The target is a dinitrogenase iron-molybdenum cofactor biosynthesis domain-containing protein from Halanaerobium.

Target sequence (residues unprefixed): MKLIIPAVGASNFETEIHENFGRANYFAVINCENNQIKFVNNTAANKSSGAGVGAAQLCADQNADAVAAYHFGPKAYEALKAAGIELLDLKEQKLIKEAFNDYQAGNLTEAEAGPGGHF

Starting antibody Fv (heavy chain H: and light chain L:, each numbered sequentially): VH: QVQLVQSGAEVKKPGSSVKVSCKASGGSTSDVYFSWVRQAPGQGLEYLGEVDLESGTANYNKKFKGRVTITADKSTSTAYMELSSLRSEDTAVYYCARSGEEYEETFGALQYWGQGTMVTVSS VL: DVVMTQSPLSLPVTLGQPASISCRSSQSLVRGPSYALLNWFQQRPGQSPRRLIYKLSNRDSGVPDRFSGSGSGTDFTLKISRVEAEDVGVYYCMQDLKLPLTFGQGTKLEIK

In silico complex, binder last:
């Protein structure tokens, strides 16, 4: 089980969650079986357009089983769903560790399609 | 600078239909959607629905189920709203509004507004 | 649907004095520590609505810094630090977390 969380930096589980999925600086890639964390650069963040779809592709390339974020753009939402990736809403969590702990406890809710997304 | 220009005022009889257009000019049209919002005289704002310019896919406020159709023409950057089976209570100013650019990453709803189109339904 | 409730509905103010408008949502709009999908619009007499604030506290370009948005959870506030004559109009909050988009009833700001 791999969980991906958008991150502002590339340090450890105390790293802050990035507010923007598509434009996040990094993705934290967590192996939920051994609690190991690694960070990958979000190369899609530098795109002039399509950052959200590009970020979704990066998550799929990492073989993500789930992605947790504060909000998904409608196109990222569709791309992740089409890739069979579970999408989870974050609300008050600040740190990657908090999001990971809530994920492990089954305390995260599934994301819904929002405004601008109609598929 | 993005500008939204709507079609002119309309006077309609009950039971008929009206179609209002909204043409966007200037700025990027990448990753945007158009919304339709109406305002009856002396009343507040009411959302009718939206359309994604790129895909043409629409969402509707179910309050207007079956009476509203919202479409888009990507080639002209124009959105349309058609309201059928008009009643006197449909008398309102109909506004189009557009999201900001790169809505995918910005989540800026209803950033630009058209001038409004007065639709009067009278017998 | 998410219900948006504004107070007061009528707000007479003296020029140069502060004004504060409250908006309450029927469910949380928060998505992150400083992030909520709550917007503020101004409609001057005879004009189209104009967005002032998006995503809780971000001012649109050209909006004076005397306007500020704040709040958390379900409780949100628009503040005008010093009311000017051009601020006369109706103010609406709106949520864009869930469809349909929903507006508050509006707050009519008038100069005494």
């Amino acid at each position: 089980m791999k969980l991906i969380i958008p991150a502002v930096g590339a340090s450890n589980f105390e790293t802050e969650i990035h507010e923007n999925f598509g434009r996040a600086n990094y993705f934290a890639v967590i192996n939920c079986e051994n609690n190991q964390i690694k960070f990958v650069n979000n190369t899609a963040a530098n795109k002039s357009s399509g950052a959200g779809v590009g970020a979704a592709q990066l998550c799929a390339d990492q073989n993500a089983d789930a992605v947790a974020a504060y909000h998904f753009g409608p196109k990222a939402y569709e791309a992740l769903k089409a890739a069979g990736i579970e999408l989870l809403d974050l609300k008050e969590q600040k740190l990657i560790k908090e999001a990971f702990n809530d994920y492990q406890a089954g305390n995260l809710t599934e994301a819904e399609a929002g405004p601008g997304g109609h598929f | 600078q993005v500008q939204l220009v709507q079609s002119g005022a309309e006077v309609k009889k009950p039971g008929s239909s009206v179609k209002v257009s909204c043409k966007a000019s200037g700025g990027s049209t990448s990753d945007v959607y158009f919304s339709w919002v109406r305002q009856a005289p002396g009343q507040g704002l009411e959302y009718l629905g939206e359309v994604d310019l790129e895909s043409g896919t629409a969402n509707y406020n179910k309050k207007f189920k079956g009476r509203v159709t919202i479409t888009a023409d990507k080639s002209t950057s124009t959105a349309y709203m058609e309201l059928s089976s008009l009643r006197s209570e449909d008398t309102a100013v109909y506004y189009c509004a557009r999201s900001g650019e790169e809505y995918e990453e910005t989540f800026g709803a209803l950033q630009y507004w058209g001038q409004g189109t007065m639709v009067t339904v009278s017998s | 649907d998410v219900v948006m409730t504004q107070s007061p509905l009528s707000l007479p103010v003296t020029l140069g004095q502060p004004a504060s408008i409250s908006c309450r949502s029927s469910q949380s709009l928060v998505r992150g520590p400083s992030y909520a999908l709550l917007n503020w619009f101004q409609q001057r007499p005879g004009q189209s609505p104009r967005r002032l604030i998006y995503k809780l506290s971000n001012r649109d370009s050209g909006v004076p810094d005397r306007f500020s948005g704040s709040g958390s959870g379900t409780d949100f506030t628009l503040k005008i630090s010093r009311v000017e004559a051009e601020d006369v109009g109706v103010y609406y909050c709106m949520q864009d977390l869930k469809l349909p988009l929903t507006f508050g009833q509006g707050t009519k700001l008038e100069i005494k």

All structures and binding changes described here are computational predictions, not experimental observations.

## Mutant 1

H:Phe107Trp/L:Arg31Gln/L:Leu37Thr leaves predicted binding essentially unchanged, and the starting antibody remains the working design. The tryptophan hydrogen-bonds to His71 and trades packing on Phe72 and Gly73 for Pro115, while the threonine moves from His71 to Pro115. The glutamine gives up arginine's salt bridge to Asp89 and hydrogen bond to the Tyr70 backbone. Gains and losses may cancel.

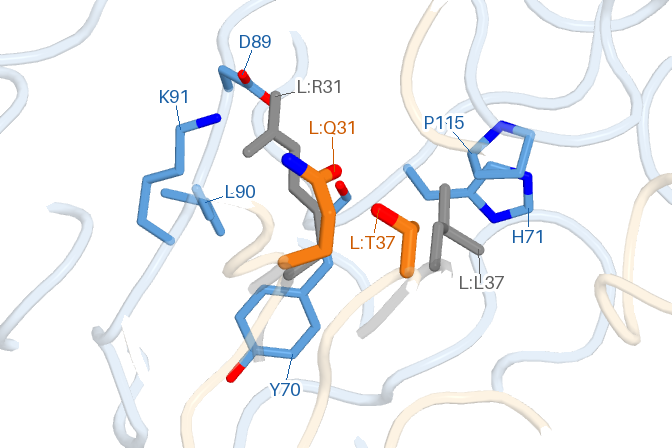
L:Arg31Gln/L:Leu37Thr near Tyr70, His71, Asp89 and Pro115, with old side chains gray, new ones orange and target residues blue. Throughout, dashed lines are the polar contacts of just the one model drawn; the text goes by what most predictions agree on, which may be fewer bonds.

## Mutant 2

H:Tyr103Trp/L:Leu97Met/L:Leu101Tyr is predicted to diminish binding sharply. Originally, H:Tyr103 rests against Pro74 and Pro115, and L:Leu101 against Pro115, while L:Leu97 only grazes the target. Larger rings may crowd these prolines, but the mutant cannot be placed reliably enough to tell.

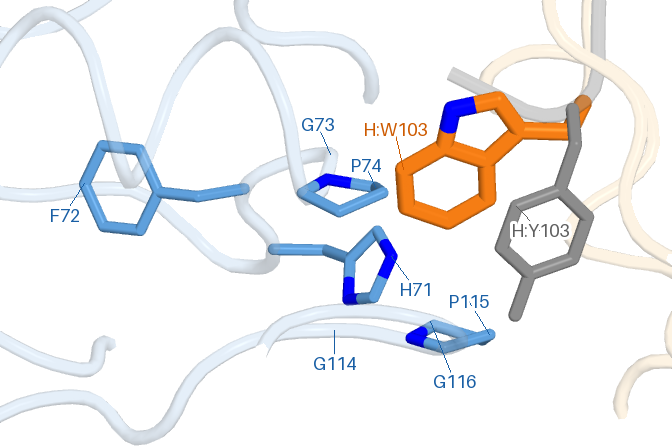
H:Tyr103Trp beside Pro74 and Pro115.

## Mutant 3

With H:Asn59Arg/L:Gly32Leu/L:Ser34Phe, the modelled interaction gets much weaker, and no dependable pose emerges. H:Asn59 is peripheral, but in CDR-L1, L:Gly32 makes a backbone-to-backbone hydrogen bond with Lys91 and L:Ser34 bonds to Glu19. Phenylalanine lacks the hydroxyl, and leucine may distort the loop, though neither effect is isolated.

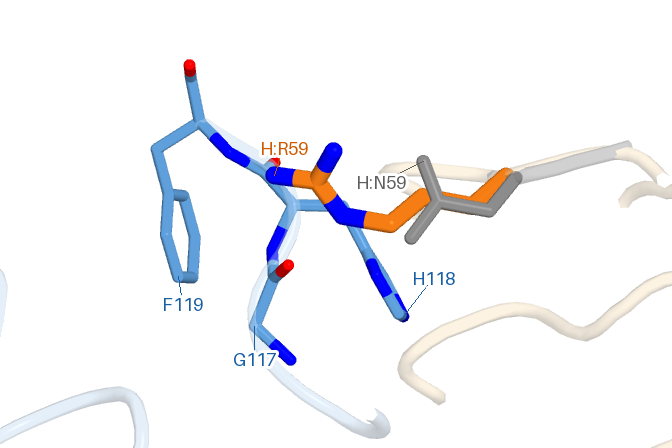
H:Asn59Arg laid onto the working design's pose near Gly117, His118 and Phe119.

## Mutant 4

H:Asp31Leu/H:Phe107His/L:Asp96Leu is predicted to destabilize the complex severely. Leucine cannot keep the salt bridge from H:Asp31 to Lys75, and histidine is a more polar substitute for the ring lying along His71, Phe72 and Gly73. L:Asp96 only brushes Pro115. With the new geometry uncertain, the cause stays unresolved.

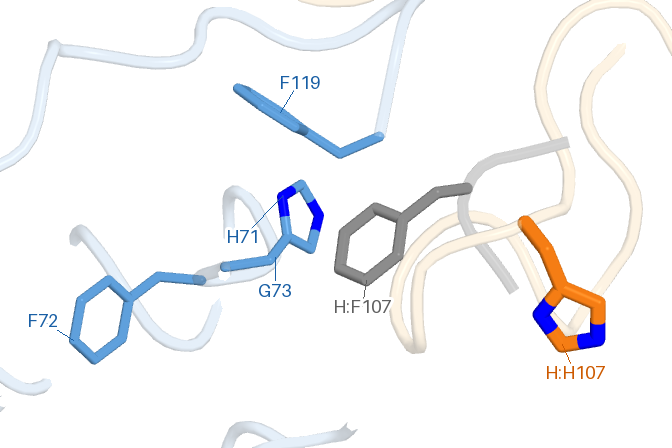
H:Phe107His with His71, Phe72, Gly73 and Phe119.

## Mutant 5

L:Leu37Tyr weakens the modelled interaction. Leucine packs against His71, whereas tyrosine hardly meets it. The pose shifts, H:Phe107 also loses His71, and L:Pro33 exchanges Lys94 for Glu19, suggesting that the phenol is awkward to accommodate.

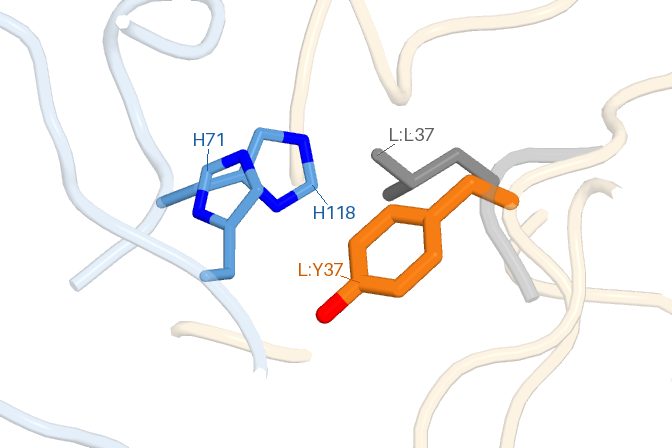
L:Leu37Tyr near His71 and His118.

## Mutant 6

H:Glu102Asp has no clear effect on predicted binding and is not retained. The shorter acid keeps the salt bridge to Arg23, so charge seems to matter more than reach at this CDR-H3 position. Nearby, H:Asp31 loses its bridge to Lys75, while H:Ser30 gains a hydrogen bond to the Ser48 backbone.

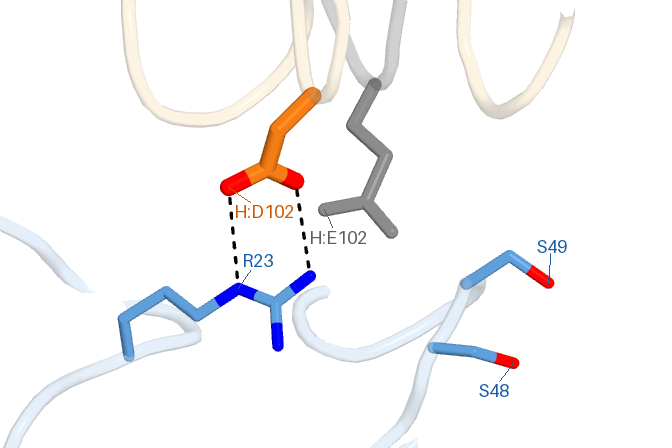
H:Glu102Asp with Arg23, Ser48 and Ser49.

## Mutant 7

H:Asp31Ala/H:Tyr33Asp/H:Ser55Tyr greatly diminishes predicted binding and leaves the pose undetermined. It removes the acid paired with Lys75, replaces the ring against Gly116 with a charge, and enlarges a serine that has no lasting contact. The two CDR-H1 losses are plausible causes, but cannot be separated from the third mutation.

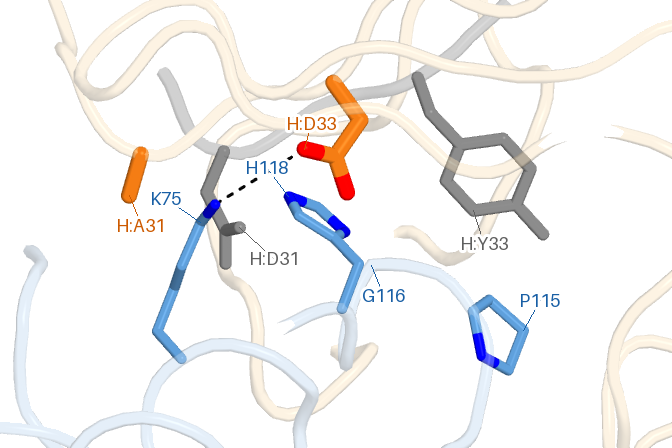
H:Asp31Ala/H:Tyr33Asp near Lys75, Pro115 and Gly116.

## Mutant 8

After L:Arg31Ile, the modelled interaction is about as strong as before, and arginine stays. Isoleucine forfeits the Asp89 salt bridge and most contact with Tyr70, but removes a positive charge near Lys91, against which L:Val30 now packs. Relief of repulsion may offset the lost bonds.

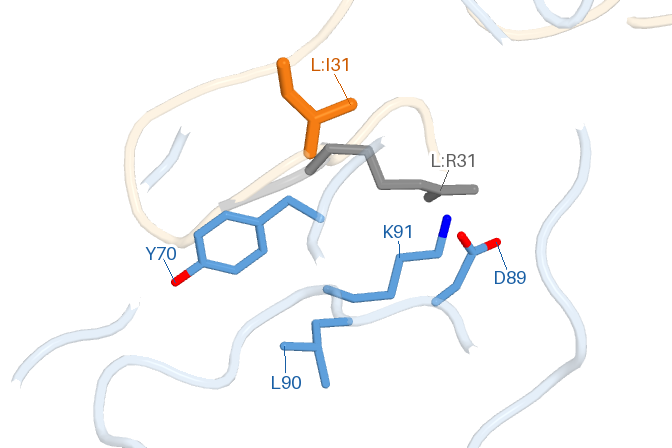
L:Arg31Ile among Tyr70, Asp89, Leu90 and Lys91.

## Mutant 9

L:Val30Asp/L:Arg31Trp/L:Gly32Gln is predicted to destabilize the complex greatly, and yields no trustworthy pose. L:Val30 scarcely contacts Lys91, and L:Arg31 has tolerated smaller replacements. As in mutant 3, the glycine bonded to the Lys91 backbone acquires a side chain, which may be the problem, although the bulky tryptophan or new acid could contribute.

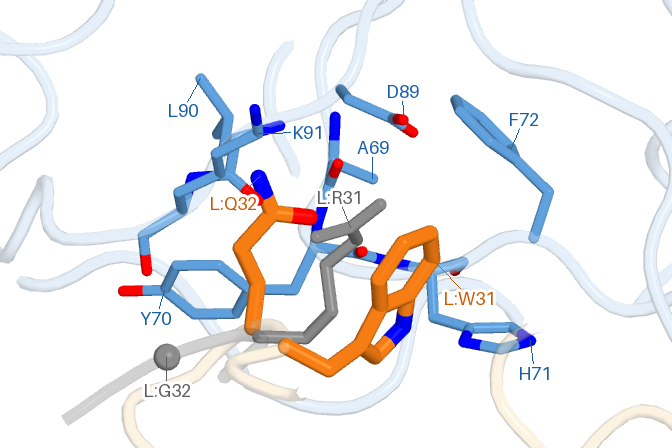
L:Arg31Trp/L:Gly32Gln laid onto the working design's pose near Tyr70, Asp89 and Lys91.

## Mutant 10

L:Leu37Phe is predicted to boost binding and enters the working design. Phenylalanine keeps the packing on His71, where a flat ring may fit better than a branched chain. Elsewhere, H:Glu105 gains a salt bridge to Arg23 and loses its bond to Gly52. The contrast with mutant 5 points to tyrosine's hydroxyl, rather than its ring, as the liability.

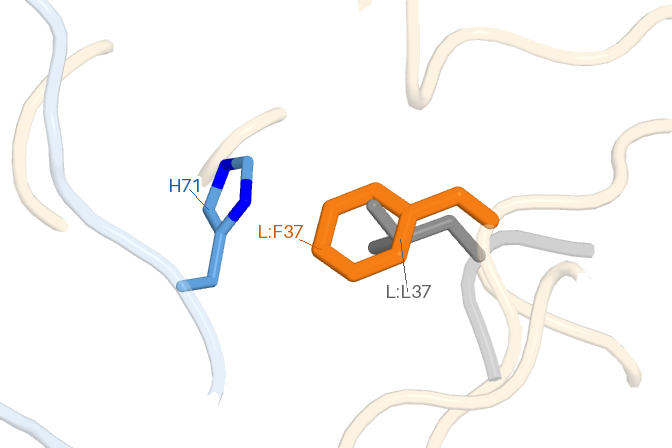
L:Leu37Phe beside His71.

## Mutant 11

With H:Tyr103Gly/H:Glu104Ser/L:Tyr35Leu, the modelled interaction gets stronger, and all three are carried forward. The trimmed CDR-H3 residues abandon their contacts, including packing on Pro74 and Pro115 and hydrogen bonds to the Lys75 and Ala76 backbone. The leucine settles against Glu19 and Tyr70, where tyrosine only skimmed Glu19.

The antibody also shifts: H:Asp52 now pairs with Lys75, and H:Asp31 meets Ser49 and bonds to the Gly50 backbone. Smaller side chains may permit a better overall fit, but no single mutation can be credited.

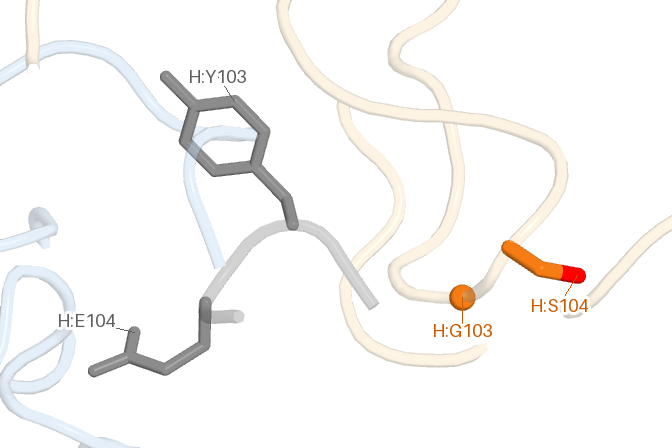
H:Tyr103Gly/H:Glu104Ser, with the earlier binder laid onto the mutant's pose.

## Mutant 12

H:Tyr33Trp/L:Leu97Tyr/L:Leu99Asp is predicted to diminish binding steeply. Tryptophan keeps Gly116 and adds Pro74 and Gly117, the new tyrosine remains marginal, and aspartate keeps Pro115 but loses Gly114. These contacts hardly explain so large a loss, though stripping water from a carboxylate beside nonpolar Pro115 may be costly.

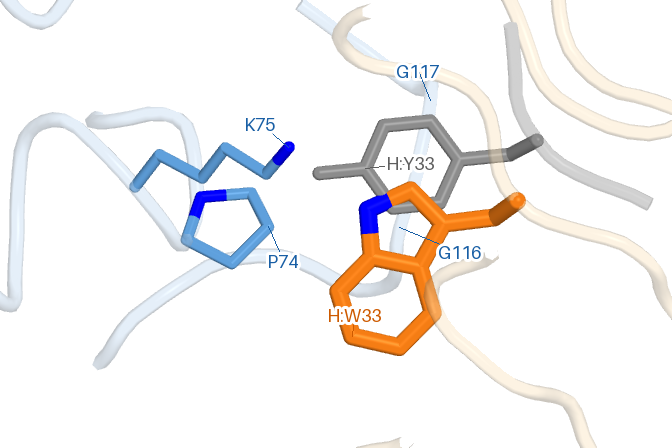
H:Tyr33Trp with Pro74, Lys75, Gly116 and Gly117.

## Mutant 13

H:Thr57Lys/H:Gly103Gln/H:Ala109Val is predicted to stabilize the complex and becomes the working design. None of the replaced residues has a persistent contact. Glutamine now packs against Ser48, while lysine just reaches Glu78 and valine lightly touches the loop from Pro115 to His118. Filling unused space may help, though individual contributions are unknown.

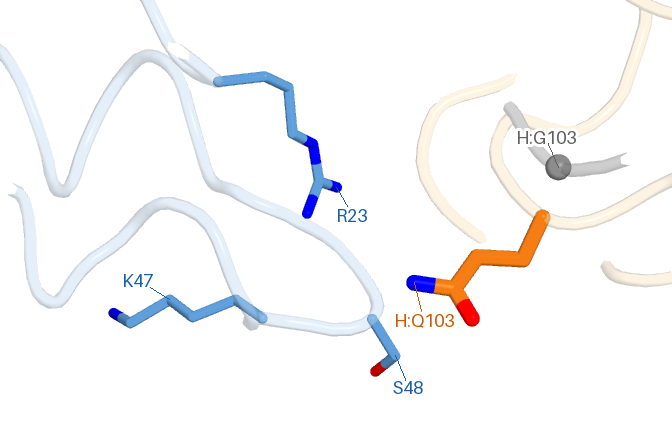
H:Gly103Gln near Arg23, Lys47 and Ser48, with the earlier binder laid onto the mutant's pose.

## Mutant 14

L:Phe37Asn makes the modelled interaction far weaker. Phenylalanine by now packs against both His71 and His118, whereas the small polar amide merely grazes Phe119. L:Asp96 also loses its packing on His118, and L:Ser34 its bond to Glu19, suggesting that the ring supports the surrounding interface.

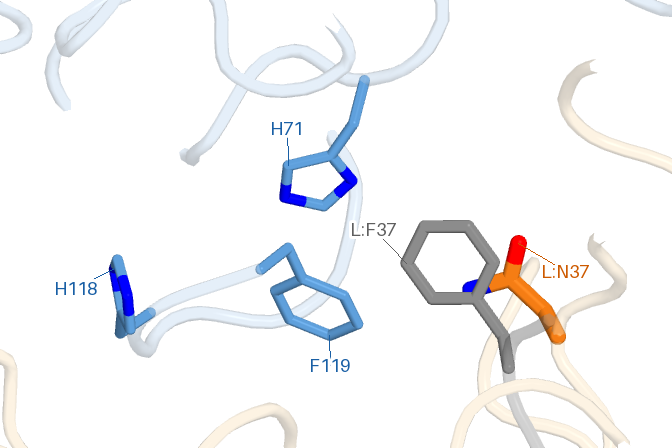
L:Phe37Asn with His71, His118 and Phe119.

## Mutant 15

L:Ser34Lys/L:Leu35Arg/L:Phe37Asn diminishes predicted binding. Asparagine again loses both histidines, and lysine drops serine's hydrogen bond to Glu19, but arginine forms a salt bridge with that glutamate while leaving Tyr70. The penalty is milder than for L:Phe37Asn alone, perhaps because the new charge pair partly compensates.

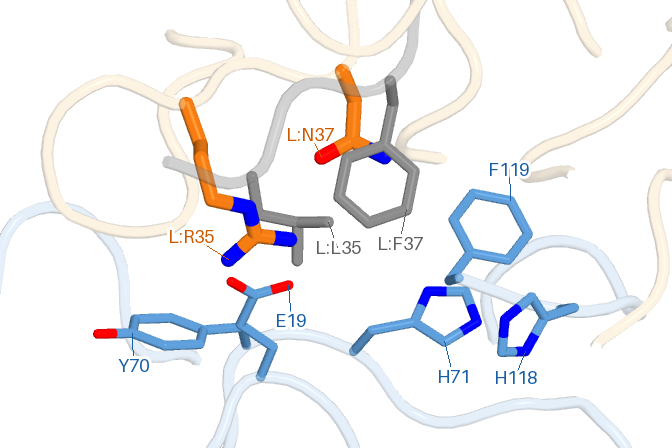
L:Leu35Arg/L:Phe37Asn near Glu19, Tyr70, His71 and His118.

## The resulting design

The best design is mutant 13, which carries H:Thr57Lys/H:Tyr103Gln/H:Glu104Ser/H:Ala109Val/L:Tyr35Leu/L:Leu37Phe and is predicted to bind far more strongly than the starting antibody.

Final sequence: VH: QVQLVQSGAEVKKPGSSVKVSCKASGGSTSDVYFSWVRQAPGQGLEYLGEVDLESGKANYNKKFKGRVTITADKSTSTAYMELSSLRSEDTAVYYCARSGEEQSETFGVLQYWGQGTMVTVSS VL: DVVMTQSPLSLPVTLGQPASISCRSSQSLVRGPSLAFLNWFQQRPGQSPRRLIYKLSNRDSGVPDRFSGSGSGTDFTLKISRVEAEDVGVYYCMQDLKLPLTFGQGTKLEIK

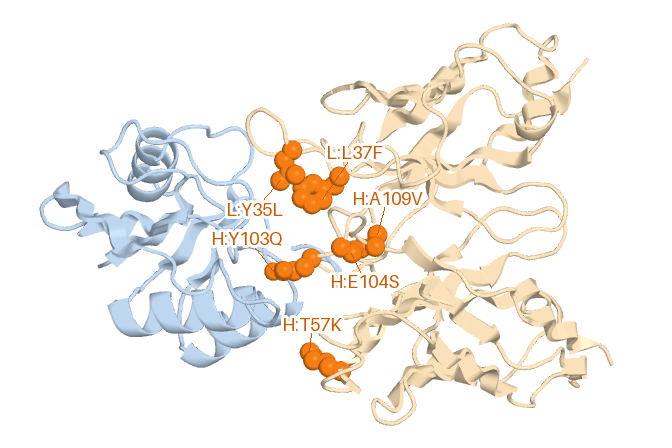
The final complex, with the target pale blue, the binder pale orange and mutated side chains as orange spheres.

The predictions most clearly favor a nonpolar ring, L:Phe37, against His71 and His118, with L:Asp96 hydrogen-bonding to the latter. They also favor aliphatic packing, from L:Leu35 on Glu19 and Tyr70 and from L:Leu99 and L:Leu101 on Pro115, while small L:Gly32 and L:Ser34 bond to Lys91 and Glu19. On the heavy chain, acids meet the target's basic residues: H:Asp31 and H:Asp52 at Lys75, and H:Glu102 at Arg23. The aromatic H:Tyr33 covers Pro74 and Gly116, and H:Phe107 covers Phe119. Neutral polar H:Gln103 and H:Ser104 suit CDR-H3, although they are tested only in combinations.

The predictions argue against tyrosine or asparagine in place of L:Phe37. Less certainly, since the mutations come in groups, they disfavor a side chain on L:Gly32, a nonpolar replacement for H:Asp31, and extra bulk or charge where the light chain meets Pro115.